# Substitutions in a nanobody designed against ferredoxin

Our target was ferredoxin, or possibly one domain of it: MLVVTLQRDKCIGCNYCAELCPELFRMSKKDGKTVLLKSRDRKGFHTINTNEIHTYEAEQAKKACPVNIISVKTV

The starting nanobody, numbered sequentially rather than by an antibody scheme, was: EVQLVESGGGLVQPGRSLTLSCAASGFTVSDYVVGWYRQAPGKQRELVAAIYRERIIDADSVKGRFTISRDNAKNSIYLQMNSLRPEDTALYYCAAWDRRELGKYWGQGTQVTVSS

Predicted complex (target, then binder):
Amino acid sequence: MLVVTLQRDKCIGCNYCAELCPELFRMSKKDGKTVLLKSRDRKGFHTINTNEIHTYEAEQAKKACPVNIISVKTV
Amino acid sequence: EVQLVESGGGLVQPGRSLTLSCAASGFTVSDYVVGWYRQAPGKQRELVAAIYRERIIDADSVKGRFTISRDNAKNSIYLQMNSLRPEDTALYYCAAWDRRELGKYWGQGTQVTVSS
Repeated sequence: MLVVTLQRDKCIGCNYCAELCPELFRMSKKDGKTVLLKSRDRKGFHTINTNEIHTYEAEQAKKACPVNIISVKTV
Repeated sequence: EVQLVESGGGLVQPGRSLTLSCAASGFTVSDYVVGWYRQAPGKQRELVAAIYRERIIDADSVKGRFTISRDNAKNSIYLQMNSLRPEDTALYYCAAWDRRELGKYWGQGTQVTVSS
């Protein structure tokens, strides 16, 4: 099981994560910040439990994030 | 060829100010996420500030004291450092992010030392 977390309020709006991992991340047209799809928001921390098939792309999104707001963990 | 050249570091007393400069070539600073990192002795490199289009992100440790800016005509970015503290002592790096290569381009760094 793959756990992905996004601190959305600190997103700089570069679109890198959505290009690298489009299954999990999309850019909002309302505020230009990334959205972690189907995630639960708790005080700005967005988390999803998802399939480990997304691990490589999620790690690429984490590495590419200039502001380091993405966490990827396998459990 | 991408190049980032930092300048403006030095030895300053606590409470004083310093301005770092970064001249970029090989890419247009307005098209990329660009910013500043620092690494203190024995510590991991940490983000200080980044700018992309109209957005700026600052590390909590420098919020209110450091200001990143961009001059598109000179293809340069700057870091205005006010109210300097001894814990700001570090090697400061200019950086740019390229999503296609999943990498960062770094300068050589400029040393900032805050000491009495």

Every structure and change in binding described here was predicted by computation, not observed in an experiment.

## p.Leu102Tyr

We began with p.Leu102Tyr in the binder's CDR3, and predicted affinity stayed about level. Leucine had rested against target Gln60, whereas tyrosine lay against the target's helical residues Tyr16, Leu20 and Ala64 and hydrogen-bonded to Glu19. Nearby, binder Arg99 gained a hydrogen bond to the backbone of target Cys14 but lost its packing against Glu19. A busier interface brought no net benefit, and the parent sequence, our best design so far, kept Leu102.

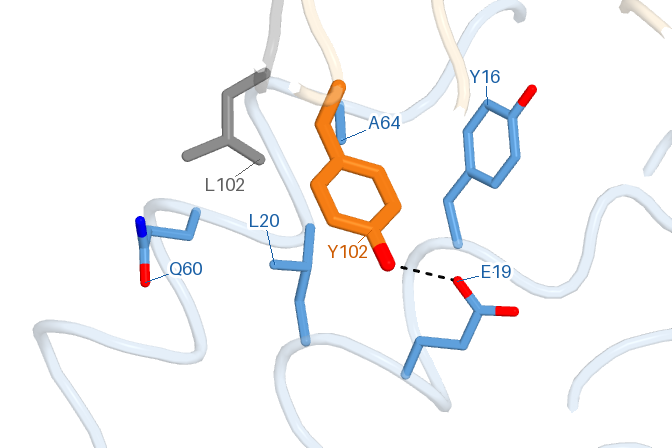
Binder p.Leu102Tyr, with the old side chain in gray, the new one in orange, and target Tyr16, Glu19, Leu20, Gln60 and Ala64 in blue. These views use one predicted model apiece and draw its polar contacts as dashes; some don't hold up in repeat predictions, and the text doesn't count them.

## p.Arg99Lys

Also in CDR3, p.Arg99Lys left the modelled interaction essentially unchanged. Like arginine, lysine lay along target Tyr16 and Glu19 and formed a salt bridge with the glutamate, and it also reached Leu20. Either long, positively charged side chain seemed to suit this acidic spot. Arg99 stayed.

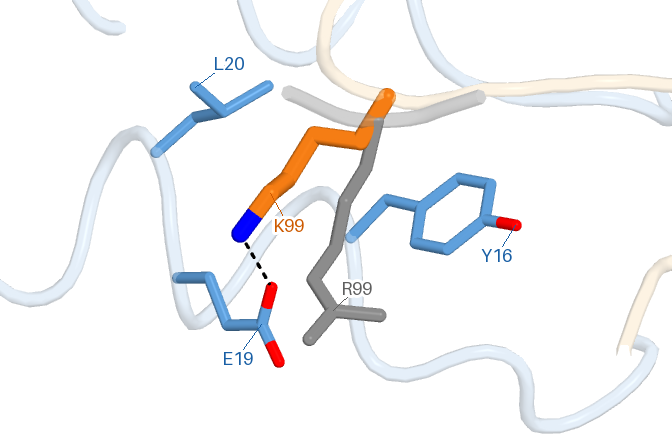
Binder p.Arg99Lys beside target Tyr16, Glu19 and Leu20.

## p.Tyr52Phe

In CDR2, p.Tyr52Phe gave neither a predicted gain nor a loss. Both rings covered the target loop at Ile12, Gly13 and Cys14, although binder Arg99 lost its packing against target Glu19 in this variant. The tyrosine hydroxyl apparently contributed little, and the parent sequence was retained.

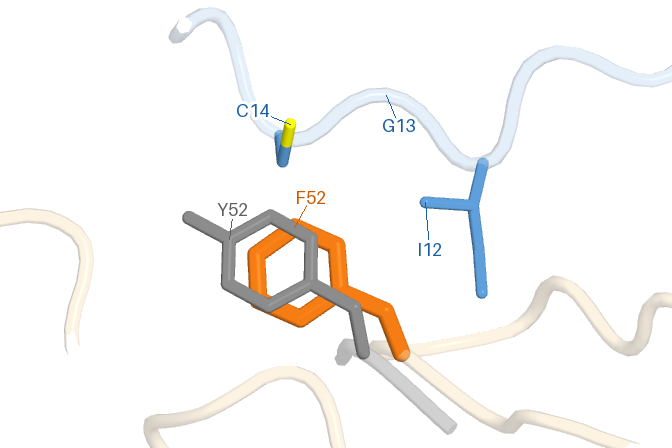
Binder p.Tyr52Phe with target Ile12, Gly13 and Cys14.

## p.Ala50Ser

Predicted affinity fell with p.Ala50Ser, in the same binder loop. Alanine had only grazed target Ile12 and Val67. The serine variant could not be placed reliably on the target, so we had no new contacts to inspect. One plausible reading was that a hydroxyl is costly beside hydrocarbon side chains, which cannot replace its hydrogen bonds to water. Serine was dropped.

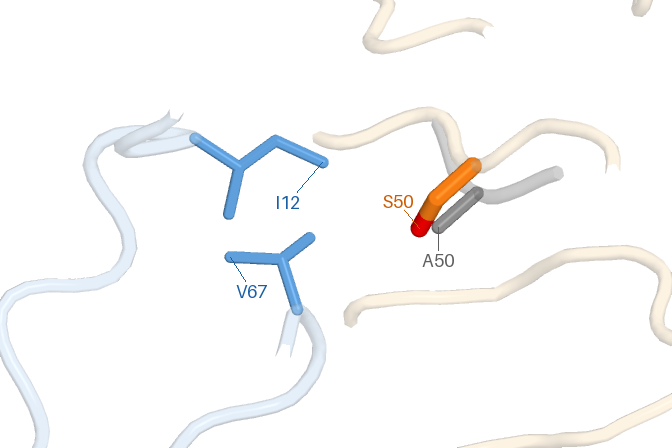
Binder p.Ala50Ser near target Ile12 and Val67.

## p.Ile57Val and p.Lys104Tyr

The next variant combined p.Ile57Val in CDR2 with p.Lys104Tyr in CDR3, and predicted affinity rose sharply. The shorter valine kept isoleucine's contacts with target Lys10 and Ile12 but gave up Val67. At binder position 104, lysine had scarcely reached target Lys63, while tyrosine hydrogen-bonded to the backbone of target Pro66. Elsewhere, binder Trp97 gained contact with target Ala64, and binder Arg99 stopped packing against target Glu19.

It was tempting to credit the tyrosine, which replaced a positive charge near a target lysine with a hydrogen bond. But neither substitution was tested alone, so the predicted gain belonged to the pair. Both entered the parent sequence.

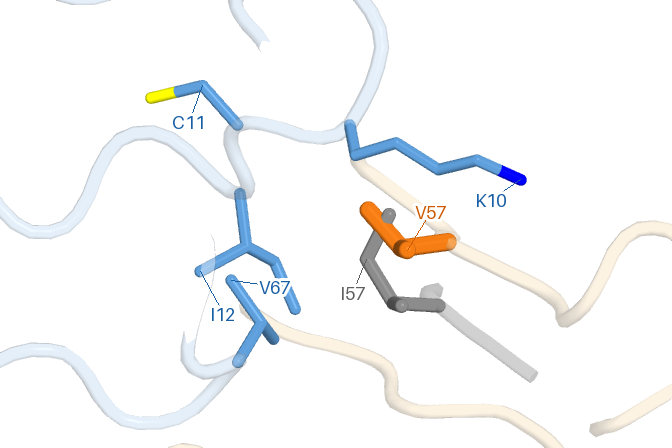
Binder p.Ile57Val with target Lys10, Cys11, Ile12 and Val67.

## p.Ala50Val

Back in CDR2, the modelled interaction got stronger with p.Ala50Val. The contacts did not explain why, since valine, like alanine, only brushed target Ile12 and Val67. Taken with the serine result, this suggested that the site preferred a little more nonpolar bulk to a polar group. Val50 was carried forward.

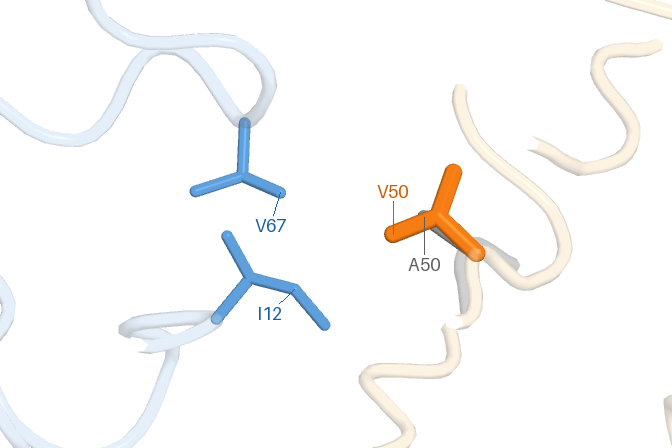
Binder p.Ala50Val near target Ile12 and Val67.

## p.Arg55Gln and p.Tyr104Arg

Pairing p.Arg55Gln in CDR2 with p.Tyr104Arg in CDR3 produced a large predicted loss. Binder Arg55 had touched target Ile12 and Gly32 and hydrogen-bonded to the backbone of Asp31, and glutamine kept only Ile12. Binder Tyr104 had both leaned on target Pro66 and bonded to its backbone, while arginine there found no lasting partner.

The changes spread. Binder Val57 let go of target Lys10, and binder Trp97 lost target Ala64 and Cys65, though it gained a backbone hydrogen bond with Tyr16. With both binder loops disturbed, we could not apportion the blame, and neither substitution was kept.

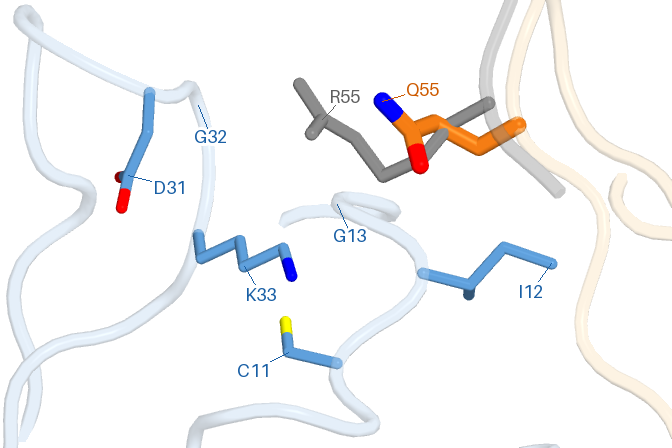
Binder p.Arg55Gln among target residues including Ile12, Asp31, Gly32 and Lys33.

## p.Tyr52Ile

With p.Tyr52Ile in CDR2, predicted affinity fell steeply. Isoleucine met the same target residues as tyrosine, Ile12, Gly13 and Cys14, so the visible differences lay elsewhere. Binder Val33 traded target Pro66 for Tyr16, and binder Arg53 gained a hydrogen bond to the backbone of target Cys14. Meanwhile, binder Arg55 and Val57 lost target Ile12 and Lys10, respectively.

Recall that phenylalanine had been tolerated here. A flat ring probably seated itself on this glycine-containing loop in a way that a branched side chain could not. Tyr52 remained.

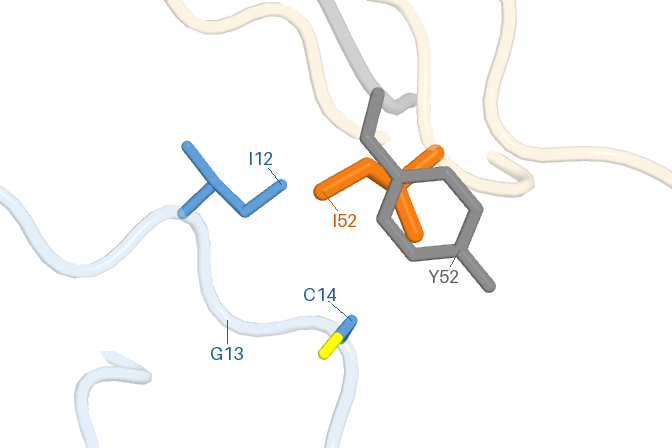
Binder p.Tyr52Ile against target Ile12, Gly13 and Cys14.

## p.Arg55Trp

The CDR2 substitution p.Arg55Trp weakened the modelled interaction. Tryptophan still touched target Ile12 and now lay against Asp31, but arginine's hydrogen bond to the Asp31 backbone and its contact with Gly32 were gone. The large, rigid ring may have fitted too poorly to repay those losses. The parent sequence stood.

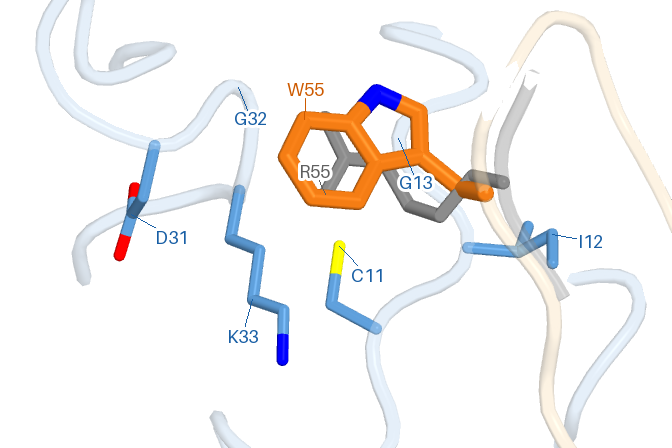
Binder p.Arg55Trp with target residues including Ile12, Asp31, Gly32 and Lys33.

## p.Val57Ser

Predicted affinity held roughly steady with p.Val57Ser in CDR2. Valine's packing against target Lys10 and Ile12 gave way to a hydrogen bond from serine to the Lys10 backbone. Binder Asp58 also gained a backbone hydrogen bond with that lysine, while binder Trp97 lost contact with target Tyr16. Polar bonding appeared to offset the lost packing without improving on it, and Val57 stayed.

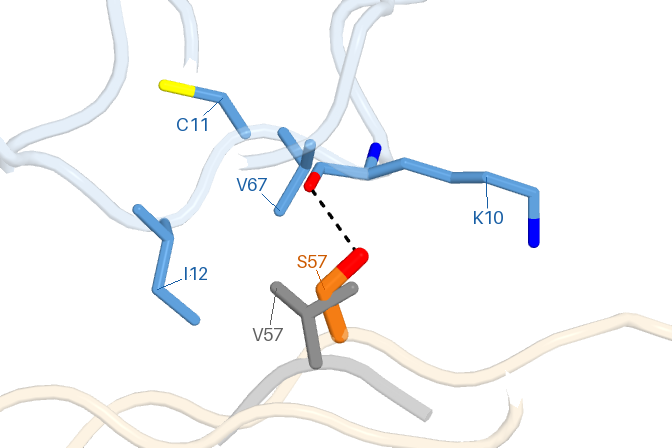
Binder p.Val57Ser beside target Lys10, Cys11, Ile12 and Val67.

## p.Trp97Tyr and p.Arg99Leu

Together in CDR3, p.Trp97Tyr and p.Arg99Leu made the modelled interaction much weaker. In the parent sequence, Trp97 had spanned target Tyr16, Ala64, Cys65 and Pro66, while Arg99 had rested on target Tyr16 and paired its charge with Glu19. No dependable arrangement of the complex emerged for the variant. Tyrosine offered a smaller ring and leucine could not form a salt bridge, so either or both might have been responsible. The pair was set aside.

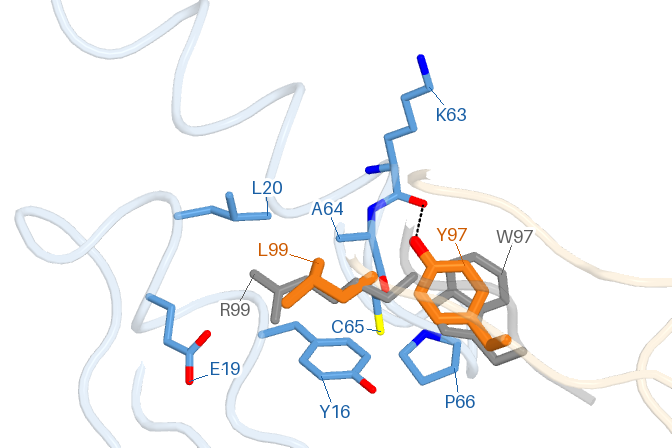
Binder p.Trp97Tyr and p.Arg99Leu with target residues including Tyr16, Glu19, Ala64, Cys65 and Pro66.

## p.Tyr52Phe and p.Trp97Phe

A variant carrying p.Tyr52Phe in CDR2 and p.Trp97Phe in CDR3 gave a predicted loss. Phe52 preserved the contacts with target Ile12, Gly13 and Cys14. Phe97 kept target Tyr16, Ala64 and Pro66 but no longer reached Cys65. Binder Arg55 also lost target Gly32, and binder Val57 lost target Lys10.

Because p.Tyr52Phe alone had been neutral, suspicion fell on the smaller ring at position 97, although that earlier comparison used a different parent sequence. Neither substitution was adopted.

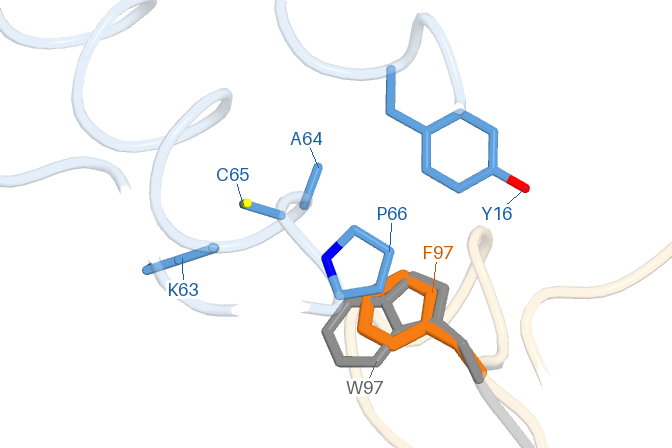
Binder p.Trp97Phe with target Tyr16, Lys63, Ala64, Cys65 and Pro66.

## p.Arg55Leu

Then came p.Arg55Leu in CDR2, and predicted affinity rose. Leucine gave up arginine's contact with target Gly32 and its hydrogen bond to the Asp31 backbone, settling against Ile12 and Lys33. Binder Val33 also gained contact with target Ile12.

So that hydrogen bond was dispensable. Tryptophan had lost it too, with the opposite result, which pointed to fit: a moderately sized aliphatic group probably suited target Ile12 and the hydrocarbon stem of Lys33. Leu55 joined the parent sequence.

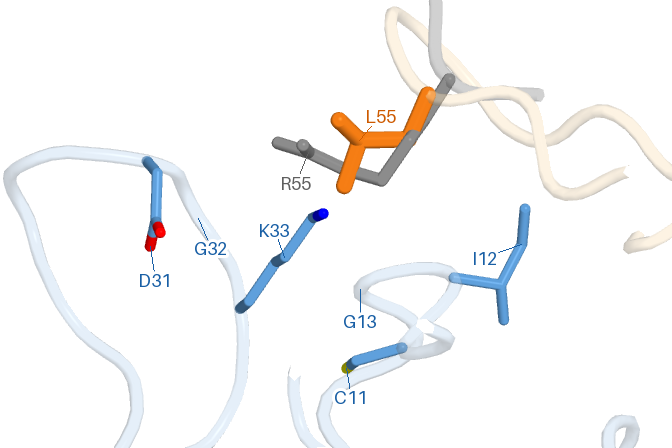
Binder p.Arg55Leu among target residues including Ile12, Asp31, Gly32 and Lys33.

## p.Leu55Glu

At the same position, p.Leu55Glu lowered predicted affinity. Glutamate still touched target Ile12 and replaced leucine's packing against Lys33 with a salt bridge. Why was that not enough? A charged group pays to shed water, and beside the nonpolar Ile12 the ion pair may not have covered that cost. Leucine stayed.

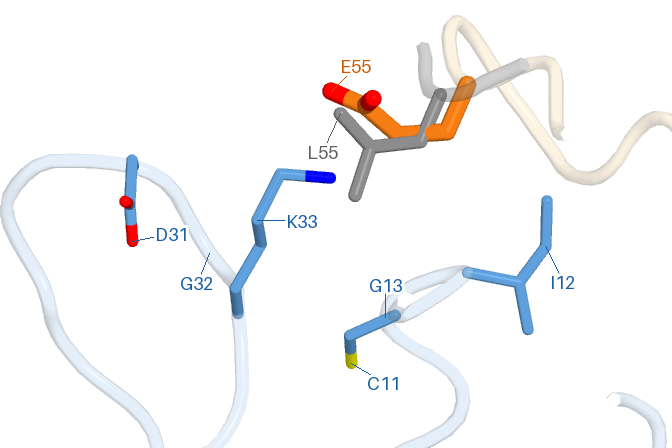
Binder p.Leu55Glu near target residues including Ile12, Asp31, Gly32 and Lys33.

## p.Trp97Met

In CDR3, p.Trp97Met brought a large predicted loss. Tryptophan had covered target Ala64, Cys65 and Pro66, where a helix runs into a loop. The methionine variant's placement was too uncertain for us to read its contacts. A flexible hydrophobic chain seemed a poor substitute for a broad, rigid ring, and Trp97 was retained.

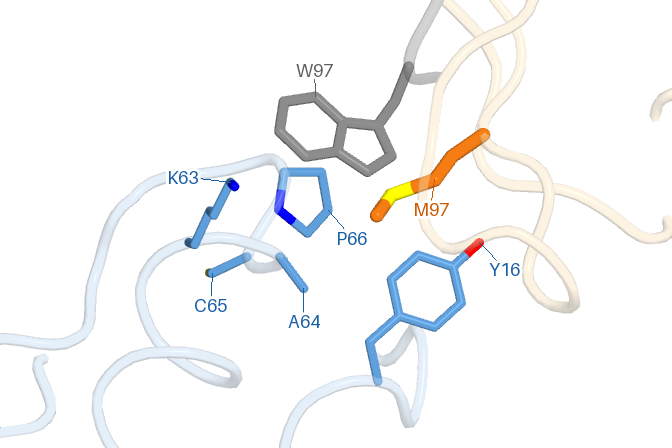
Binder p.Trp97Met beside target Tyr16, Lys63, Ala64, Cys65 and Pro66.

## p.Asp58Gln

With p.Asp58Gln in CDR2, the modelled interaction was about as strong as before. Neither aspartate nor glutamine made a persistent contact with the target, which probably explained why removing the charge mattered so little. The parent sequence kept Asp58.

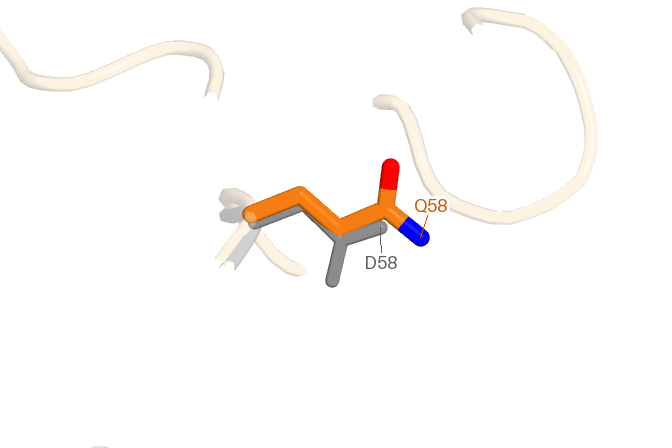
Binder p.Asp58Gln, with no target residue close enough to be drawn.

## What this ferredoxin wanted from a binder

The best design overall carried p.Ala50Val, p.Arg55Leu, p.Ile57Val and p.Lys104Tyr. Its predicted affinity was far above that of the starting nanobody, and its interface was modelled with confidence.

Its sequence was: EVQLVESGGGLVQPGRSLTLSCAASGFTVSDYVVGWYRQAPGKQRELVAVIYRELIVDADSVKGRFTISRDNAKNSIYLQMNSLRPEDTALYYCAAWDRRELGYYWGQGTQVTVSS

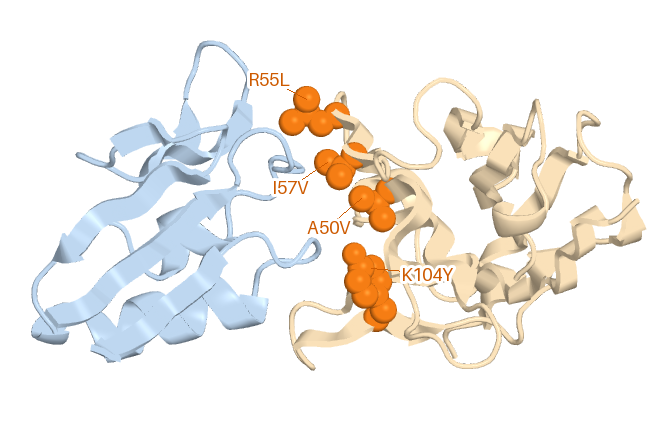
The whole final complex, with the target in pale blue, the binder in pale orange, and the side chains that differ from the start as orange spheres.

Around target Ile12, the predictions favored a nonpolar cluster of binder Val33, Val50, Leu55 and Val57, with an aromatic ring at position 52 lying over target Ile12 to Cys14. Tyrosine or phenylalanine served at 52, and position 57 also tolerated a hydrogen-bonding serine.

Around target Pro66, they favored tryptophan at binder position 97, where every variant with a replacement fared worse. Binder Tyr104 added packing and a hydrogen bond to that proline's backbone, though its contribution was never isolated. Along the target's helices, a long, positively charged side chain at binder position 99 paired with target Glu19, while binder Leu102 rested on target Lys63 and Ala64, at a position that had also accepted tyrosine.

The predictions argued against serine at binder position 50, isoleucine in place of the ring at 52, tryptophan or glutamate at 55, and the smaller side chains tried at 97. Above all, they favored nonpolar groups of well-matched size and shape, and an extra hydrogen bond or salt bridge was no guarantee of a predicted gain.